The target is a RING-type domain-containing protein, or possibly one domain of it, from the wheat stem rust fungus Puccinia graminis f. sp. tritici. The site is a mostly helical surface with a nonpolar center and charged residues toward its ends.

Target sequence: MDAEMLERTEEALSHLTPQDRQLFERHLRSLQAAHDQLAAHPDRDRLDDDENRRYFSDRDEIEAALARLPEAVTQRLRHVLGLWEVLIFFLEESRACSFGIRRRLAQQLSQFTLSNTAAATLTTSPDGEALECTICNEELSLPDQSIVQLPCHASHLFHRDCILLWIGRDRTCPICRAAIPLSSDPAT

Starting minibinder, 68 residues in three helices: SLLSFAFRLYRIMQPVIDEFGTEEEQEEFESLFQELYDLLKDDDFDKAYETLIEIIKFYFEVEKKEDQ

Predicted complex (target, then binder):
Amino acid sequence: MDAEMLERTEEALSHLTPQDRQLFERHLRSLQAAHDQLAAHPDRDRLDDDENRRYFSDRDEIEAALARLPEAVTQRLRHVLGLWEVLIFFLEESRACSFGIRRRLAQQLSQFTLSNTAAATLTTSPDGEALECTICNEELSLPDQSIVQLPCHASHLFHRDCILLWIGRDRTCPICRAAIPLSSDPAT
Amino acid sequence: SLLSFAFRLYRIMQPVIDEFGTEEEQEEFESLFQELYDLLKDDDFDKAYETLIEIIKFYFEVEKKEDQ
């Protein structure tokens, strides 16, 4: 992708004065760096204020240049600039939505999370054998793992982290496929 | 919303695909955007991002024809 976008911009840059070419090249490098920063850190949903000031410092000057240059000169540059801004916007908005959904689902799972006492009782079979989480195939009784009992059946038990990851993709019980009563919608 | 954004992106790209794309390329472009819309409606943002990348690559392959 980067190589293709660079190839398409080189022709358009050849039509600019050296001063304008330097401005657009600097801004394009900053857009690519902004995108790459977000792409390299999937736990982030946005650039911080310092990053925004740094990566987008040329924005006003770029808009002024686009306004004064002929459309035939700037058409491809507008497309490439727009596509970089599309990618940055998409990463920020999609991650904000996904993080919001995950937070809301995690909060709702607490209603199904067993107390430590209930978990100790329910994670072994009547004959004393350790029960397993069917998502990861490890024993339910792991240190630092809360146990979730889904409302579809008393024996449908999972590690909290495992079921939280599962419901990010599929909101049905991993064992019986019954719908889990959770909502990803923001409170409205 | 991301759907509104996807519609705006479609409108920006579509004239180039119509002018320089073959009939087969125009059909593939429509299919890729329909996949993007469906993934966004399902909150499948990881696959939607991958599809967006495919759309951008496809767009530039057709857009290269403008120089020829």

All structures and outcomes here are computed, and none has been measured in a laboratory. In the starting model, the binder's third helix runs along target L83, V86, L87 and F90, with further contacts from its first and second helices. Each step mutates the best design so far, called the template.

Step 1 changes D to E at position 18, in the binder's first helix, where the aspartate has no stable contact with the target. The variant ranks about level with the template and is not kept. The glutamate finds no partner either, so lengthening this acidic side chain probably matters little to the interface.

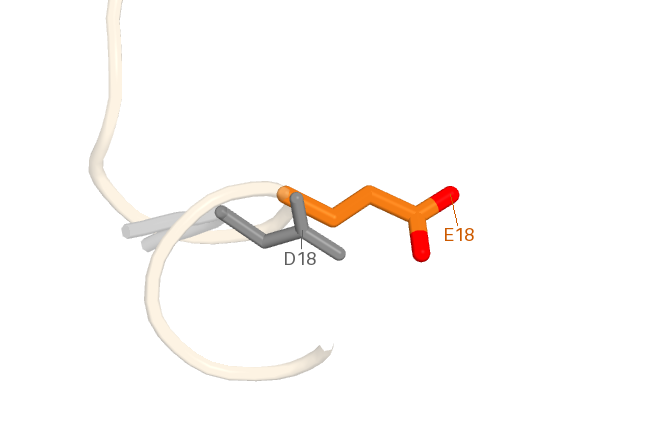
D to E at position 18, with the old side chain gray and the new one orange; target residues, blue in close-ups, are too distant to appear here. Dashes in these pictures mark polar contacts in a single prediction; some don't hold up in repeat predictions, and the text doesn't count them.

Step 2 changes L to V at position 40, in the second helix, where the leucine rests against target F90. The calculation has no clear preference, and the template stays. The shorter valine only grazes F90, while the first helix gains contacts with target L83 and E93 and some contacts elsewhere lapse. These shifts may offset one another.

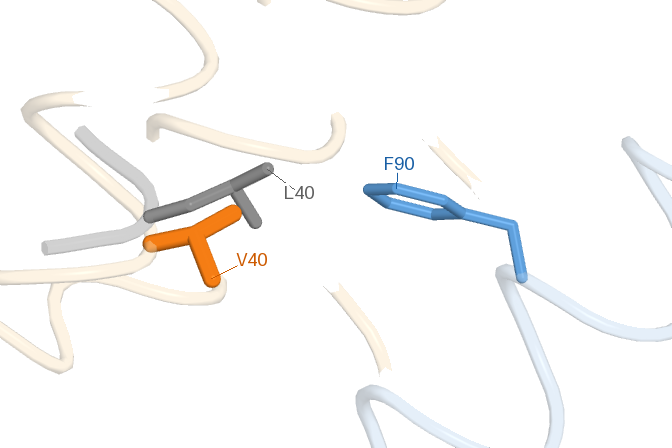
L to V at position 40, beside target F90.

In step 3, the mutation is F to K at position 45, a third-helix residue whose ring lies on target S94, C97 and S98. The variant scores far below the template and is discarded. It cannot be placed reliably on the target, so its contacts are unknown. A flexible, charged lysine is probably a poor substitute for a broad nonpolar ring on this patch.

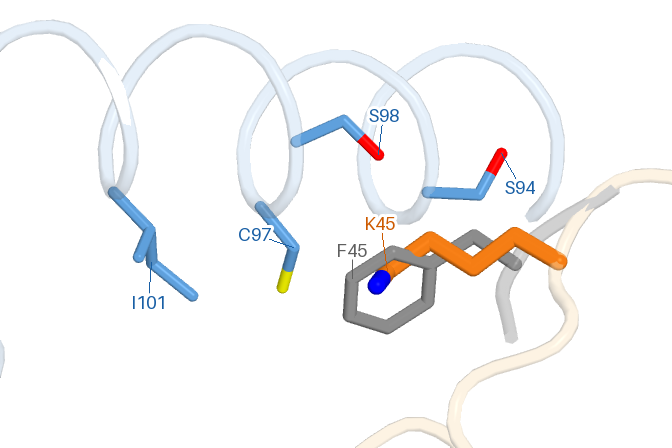
F to K at position 45, with target S94, C97, S98 and I101.

Step 4 changes E to K at position 63, farther along the third helix, where the glutamate forms salt bridges with target R8 and R76. This mutation is disfavored by the calculation and dropped. No dependable pose emerges, but the reversal presumably replaces attraction to the arginines with repulsion.

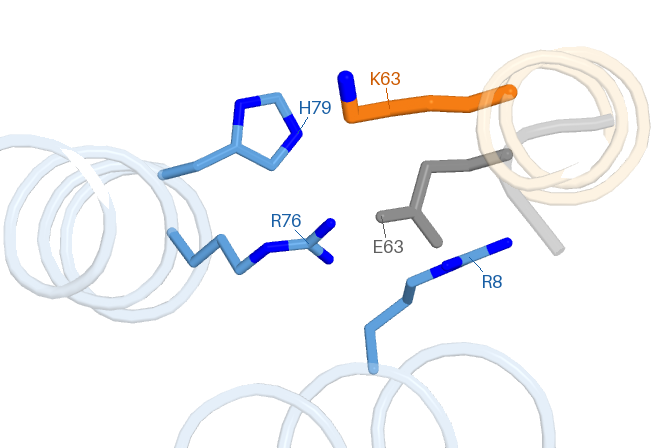
E to K at position 63, with target R8, R76 and H79.

Step 5 changes L to P at position 2, at the start of the first helix, where the leucine contacts target F90, E93 and S94. The variant comes out ahead in the prediction and becomes the template. Proline keeps those partners and adds target C97. Binder F5, R8 and I12 gain contacts with target E93, V86 and H79, respectively, although the third helix loses some packing. Proline is well tolerated at the beginning of a helix, and its rigid ring may help seat this one.

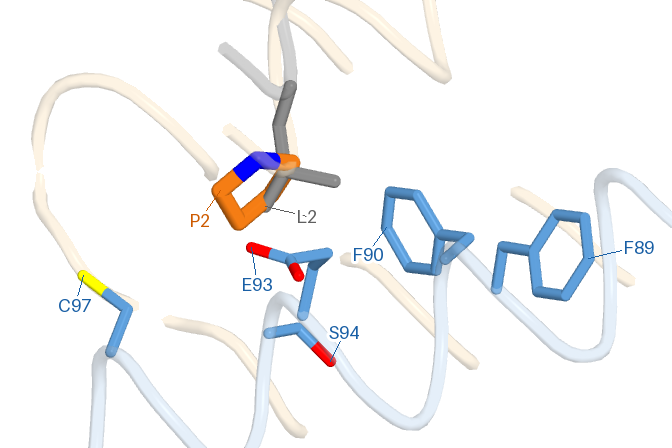
L to P at position 2, with target F89, F90, E93, S94 and C97.

Step 6 changes S to T at position 1, the binder's terminal residue, which only brushes target E93. The ranking is essentially unchanged, and serine stays. Threonine makes the same faint contact, suggesting that its extra methyl group has little to do.

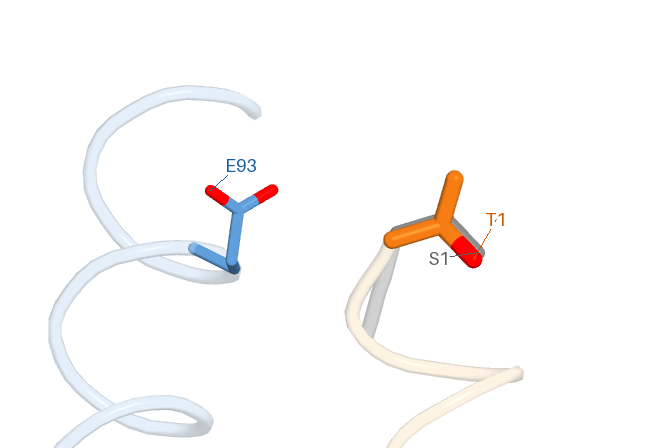
S to T at position 1, near target E93.

Step 7 replaces the same serine at the edge of target E93, changing S to Y at position 1. The variant performs about as well as the template in silico and is not adopted. Tyrosine reaches target C97, but binder R8 and I56 lose their contacts with target V86 and L87, which may cancel any benefit.

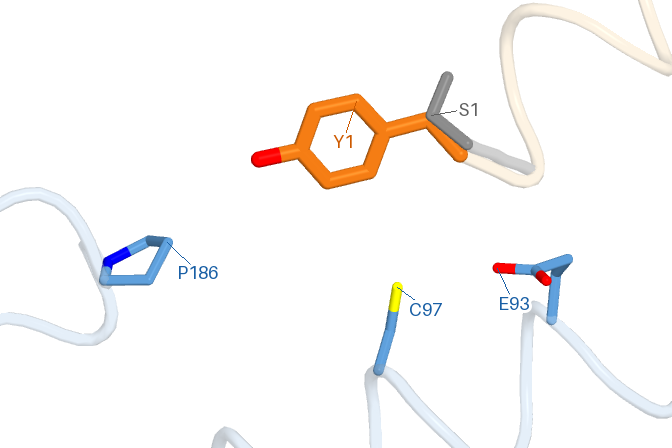
S to Y at position 1, with target E93, C97 and P186.

Step 8 combines D to E at position 43 with D to S at position 67. Binder D43, in a loop, touches target I101, while D67, at the end of the third helix, forms salt bridges with target R8 and R76. The pair scores about even with the template, and neither is carried forward. E43 retains I101 and adds a salt bridge to target R171 and a hydrogen bond to target S184, whereas S67 only skims target R8 and E11. The gain and loss may balance, or both may be minor.

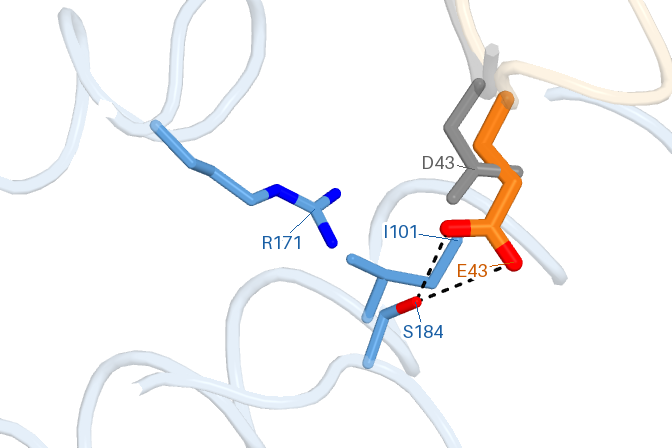
D to E at position 43, with target I101, R171 and S184.

Step 9 pairs I to Q at position 12 with K to V at position 57. In the first helix, I12 lies against target H79 and L83 and has a backbone hydrogen bond with H79. In the third, K57 scarcely reaches target M1 and E4. The variant ranks worse and is set aside. V57 meets target D2 and E4, but Q12 holds no lasting contact, and binder F5, R8 and Y59 lose some packing. A polar residue in place of I12 is a plausible cause, though the mutations cannot be separated.

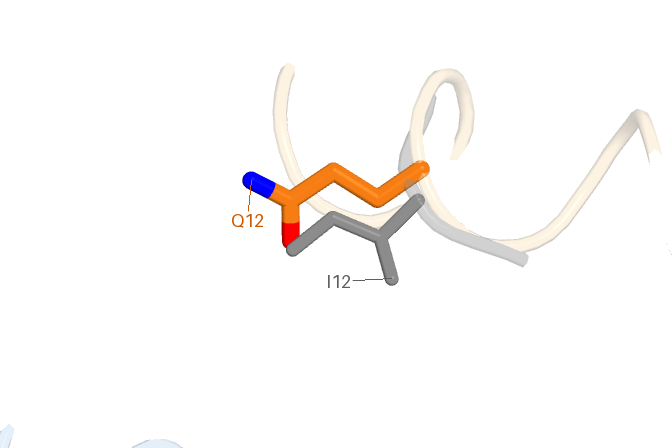
I to Q at position 12, with the old binder overlaid on the new pose and no target residue near enough to draw.

Step 10 makes D to E at position 43 alone, replacing the loop aspartate that touches target I101. The result is a near tie, leaving the template as it is. The glutamate keeps I101 and again pairs with target R171. This salt bridge apparently adds little, which suggests that losing those of binder D67 in step 8 also costs little.

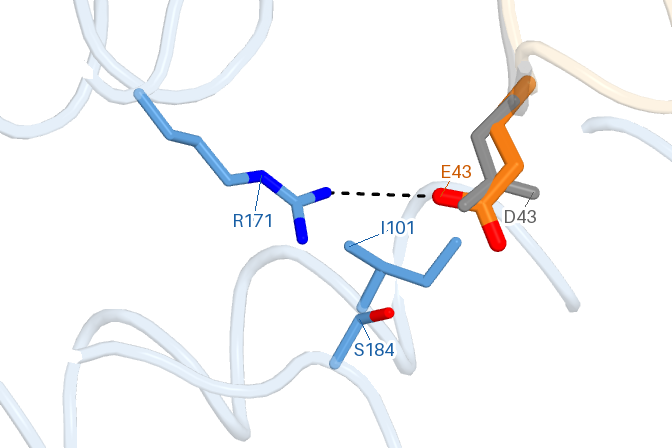
D to E at position 43 as a single mutation, with target I101, R171 and S184.

Step 11 changes A to Y at position 48 and K to L at position 57, both in the third helix. A48 has marginal contact with target F90, as K57 does with target M1 and E4. The variant underperforms by a wide margin in silico and is rejected. Its placement on the target is uncertain. Tyrosine may be too bulky beside F90, but position 57 could also contribute, since both variants that make it nonpolar fall behind.

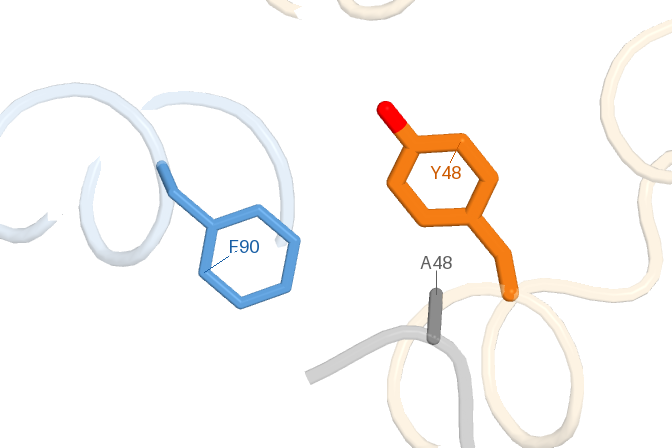
A to Y at position 48, beside target F90.

Step 12 changes Y to F at position 49, where the third-helix tyrosine hydrogen bonds to target H35 and leans on target L91. The calculation strongly disfavors the mutation, so tyrosine is retained. There is no trustworthy pose to inspect. Because phenylalanine lacks only the hydroxyl group, the hydrogen bond to H35 is likely to be important.

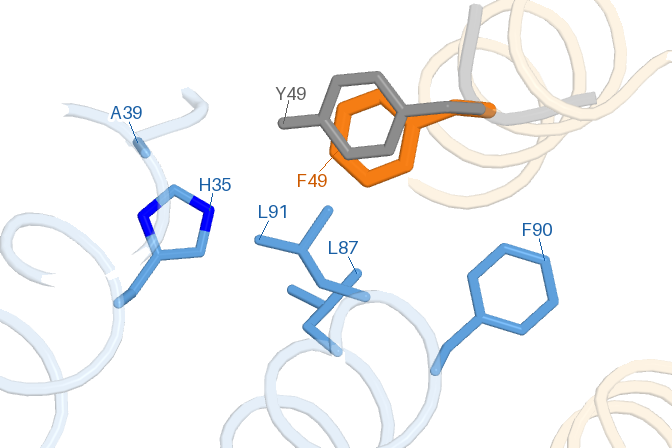
Y to F at position 49, with target H35, A39, L87, F90 and L91.

In step 13, the mutation is V to L at position 16, a first-helix residue in slight contact with target H79. The variant comes out behind in the prediction and is not kept. Leucine makes no persistent target contact, and so small a change in contacts does not explain the result.

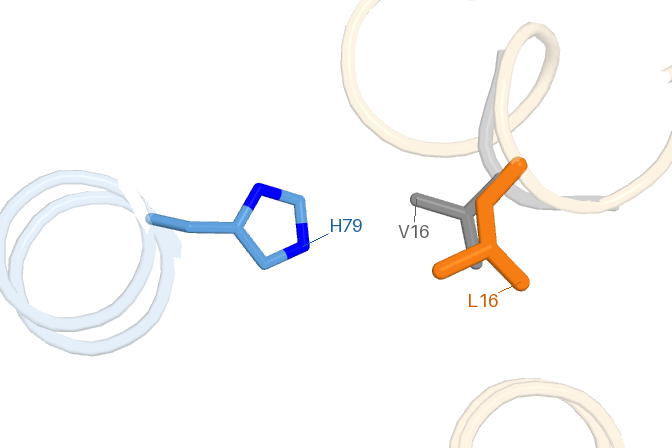
V to L at position 16, near target H79.

Step 14 changes L to I at position 52, where the third-helix leucine sits against target L87 and F90. The variant ranks better and takes over as the template. Isoleucine keeps only the F90 contact, so the contacts offer no clear explanation. Branching closer to the backbone may fit the space beside that ring better.

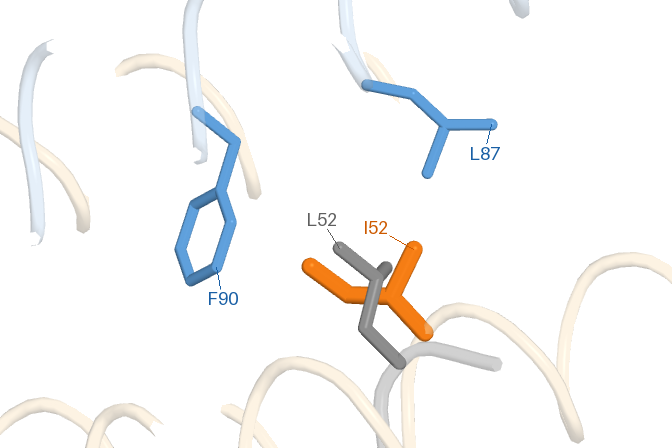
L to I at position 52, with target L87 and F90.

Step 15 combines F to T at position 5 with L to I at position 40. From the first helix, F5 touches target F89, F90 and E93, and from the second, L40 touches F90. The variant scores above the template, and both mutations are kept. T5 contacts target V86 and F90 and hydrogen bonds to E93, while I40 stays on F90. Binder S1 gains a backbone hydrogen bond with E93 and binder A48 settles against F90, though F45 loses target S98. The smaller threonine may allow a closer approach, but neither mutation can be credited alone.

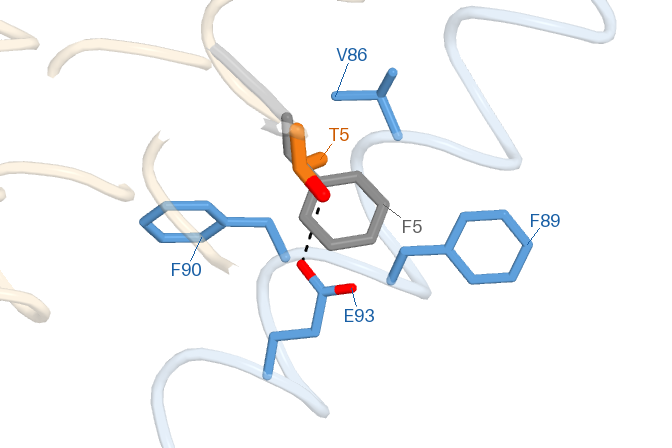
F to T at position 5, with target V86, F89, F90 and E93.

The best design overall is the product of step 15, carrying P2, T5, I40 and I52. It ranks far better than the starting design, and its interface is predicted with confidence.

Final sequence: SPLSTAFRLYRIMQPVIDEFGTEEEQEEFESLFQELYDLIKDDDFDKAYETIIEIIKFYFEVEKKEDQ

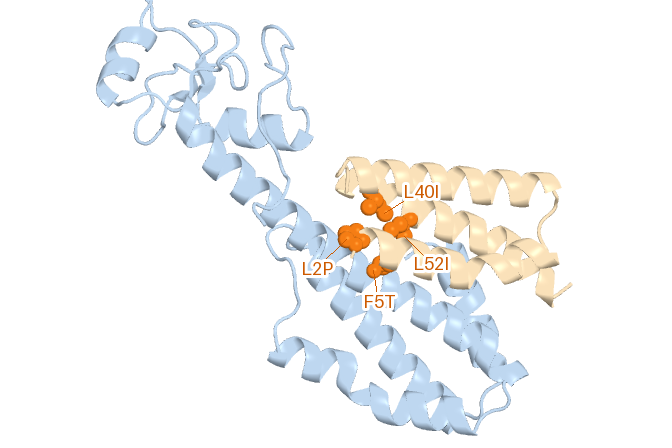
The final complex, with the target pale blue, the binder pale orange and side chains that differ from the start as orange spheres.

Against this target, the predictions favor a binder that surrounds target F90 with compact nonpolar side chains, here P2, I40, A48 and I52, while L9, I12, I56 and F60 cover the adjoining stretch from target H79 to L87. They favor an aromatic ring at position 45 against target S94 and C97, a tyrosine at 49 whose hydroxyl reaches target H35, and an acid at 63 facing target R8 and R76. A small hydrogen-bonding residue at position 5 suits target E93, at least alongside I40. Extra peripheral contacts from positions 1 and 43 bring no evident gain. The calculation argues against lysine at 45 or 63, loss of the hydroxyl at 49 and leucine at 16. Less certainly, since they appear only in pairs, it also disfavors a polar residue at 12, a bulky one at 48 and a nonpolar one at 57.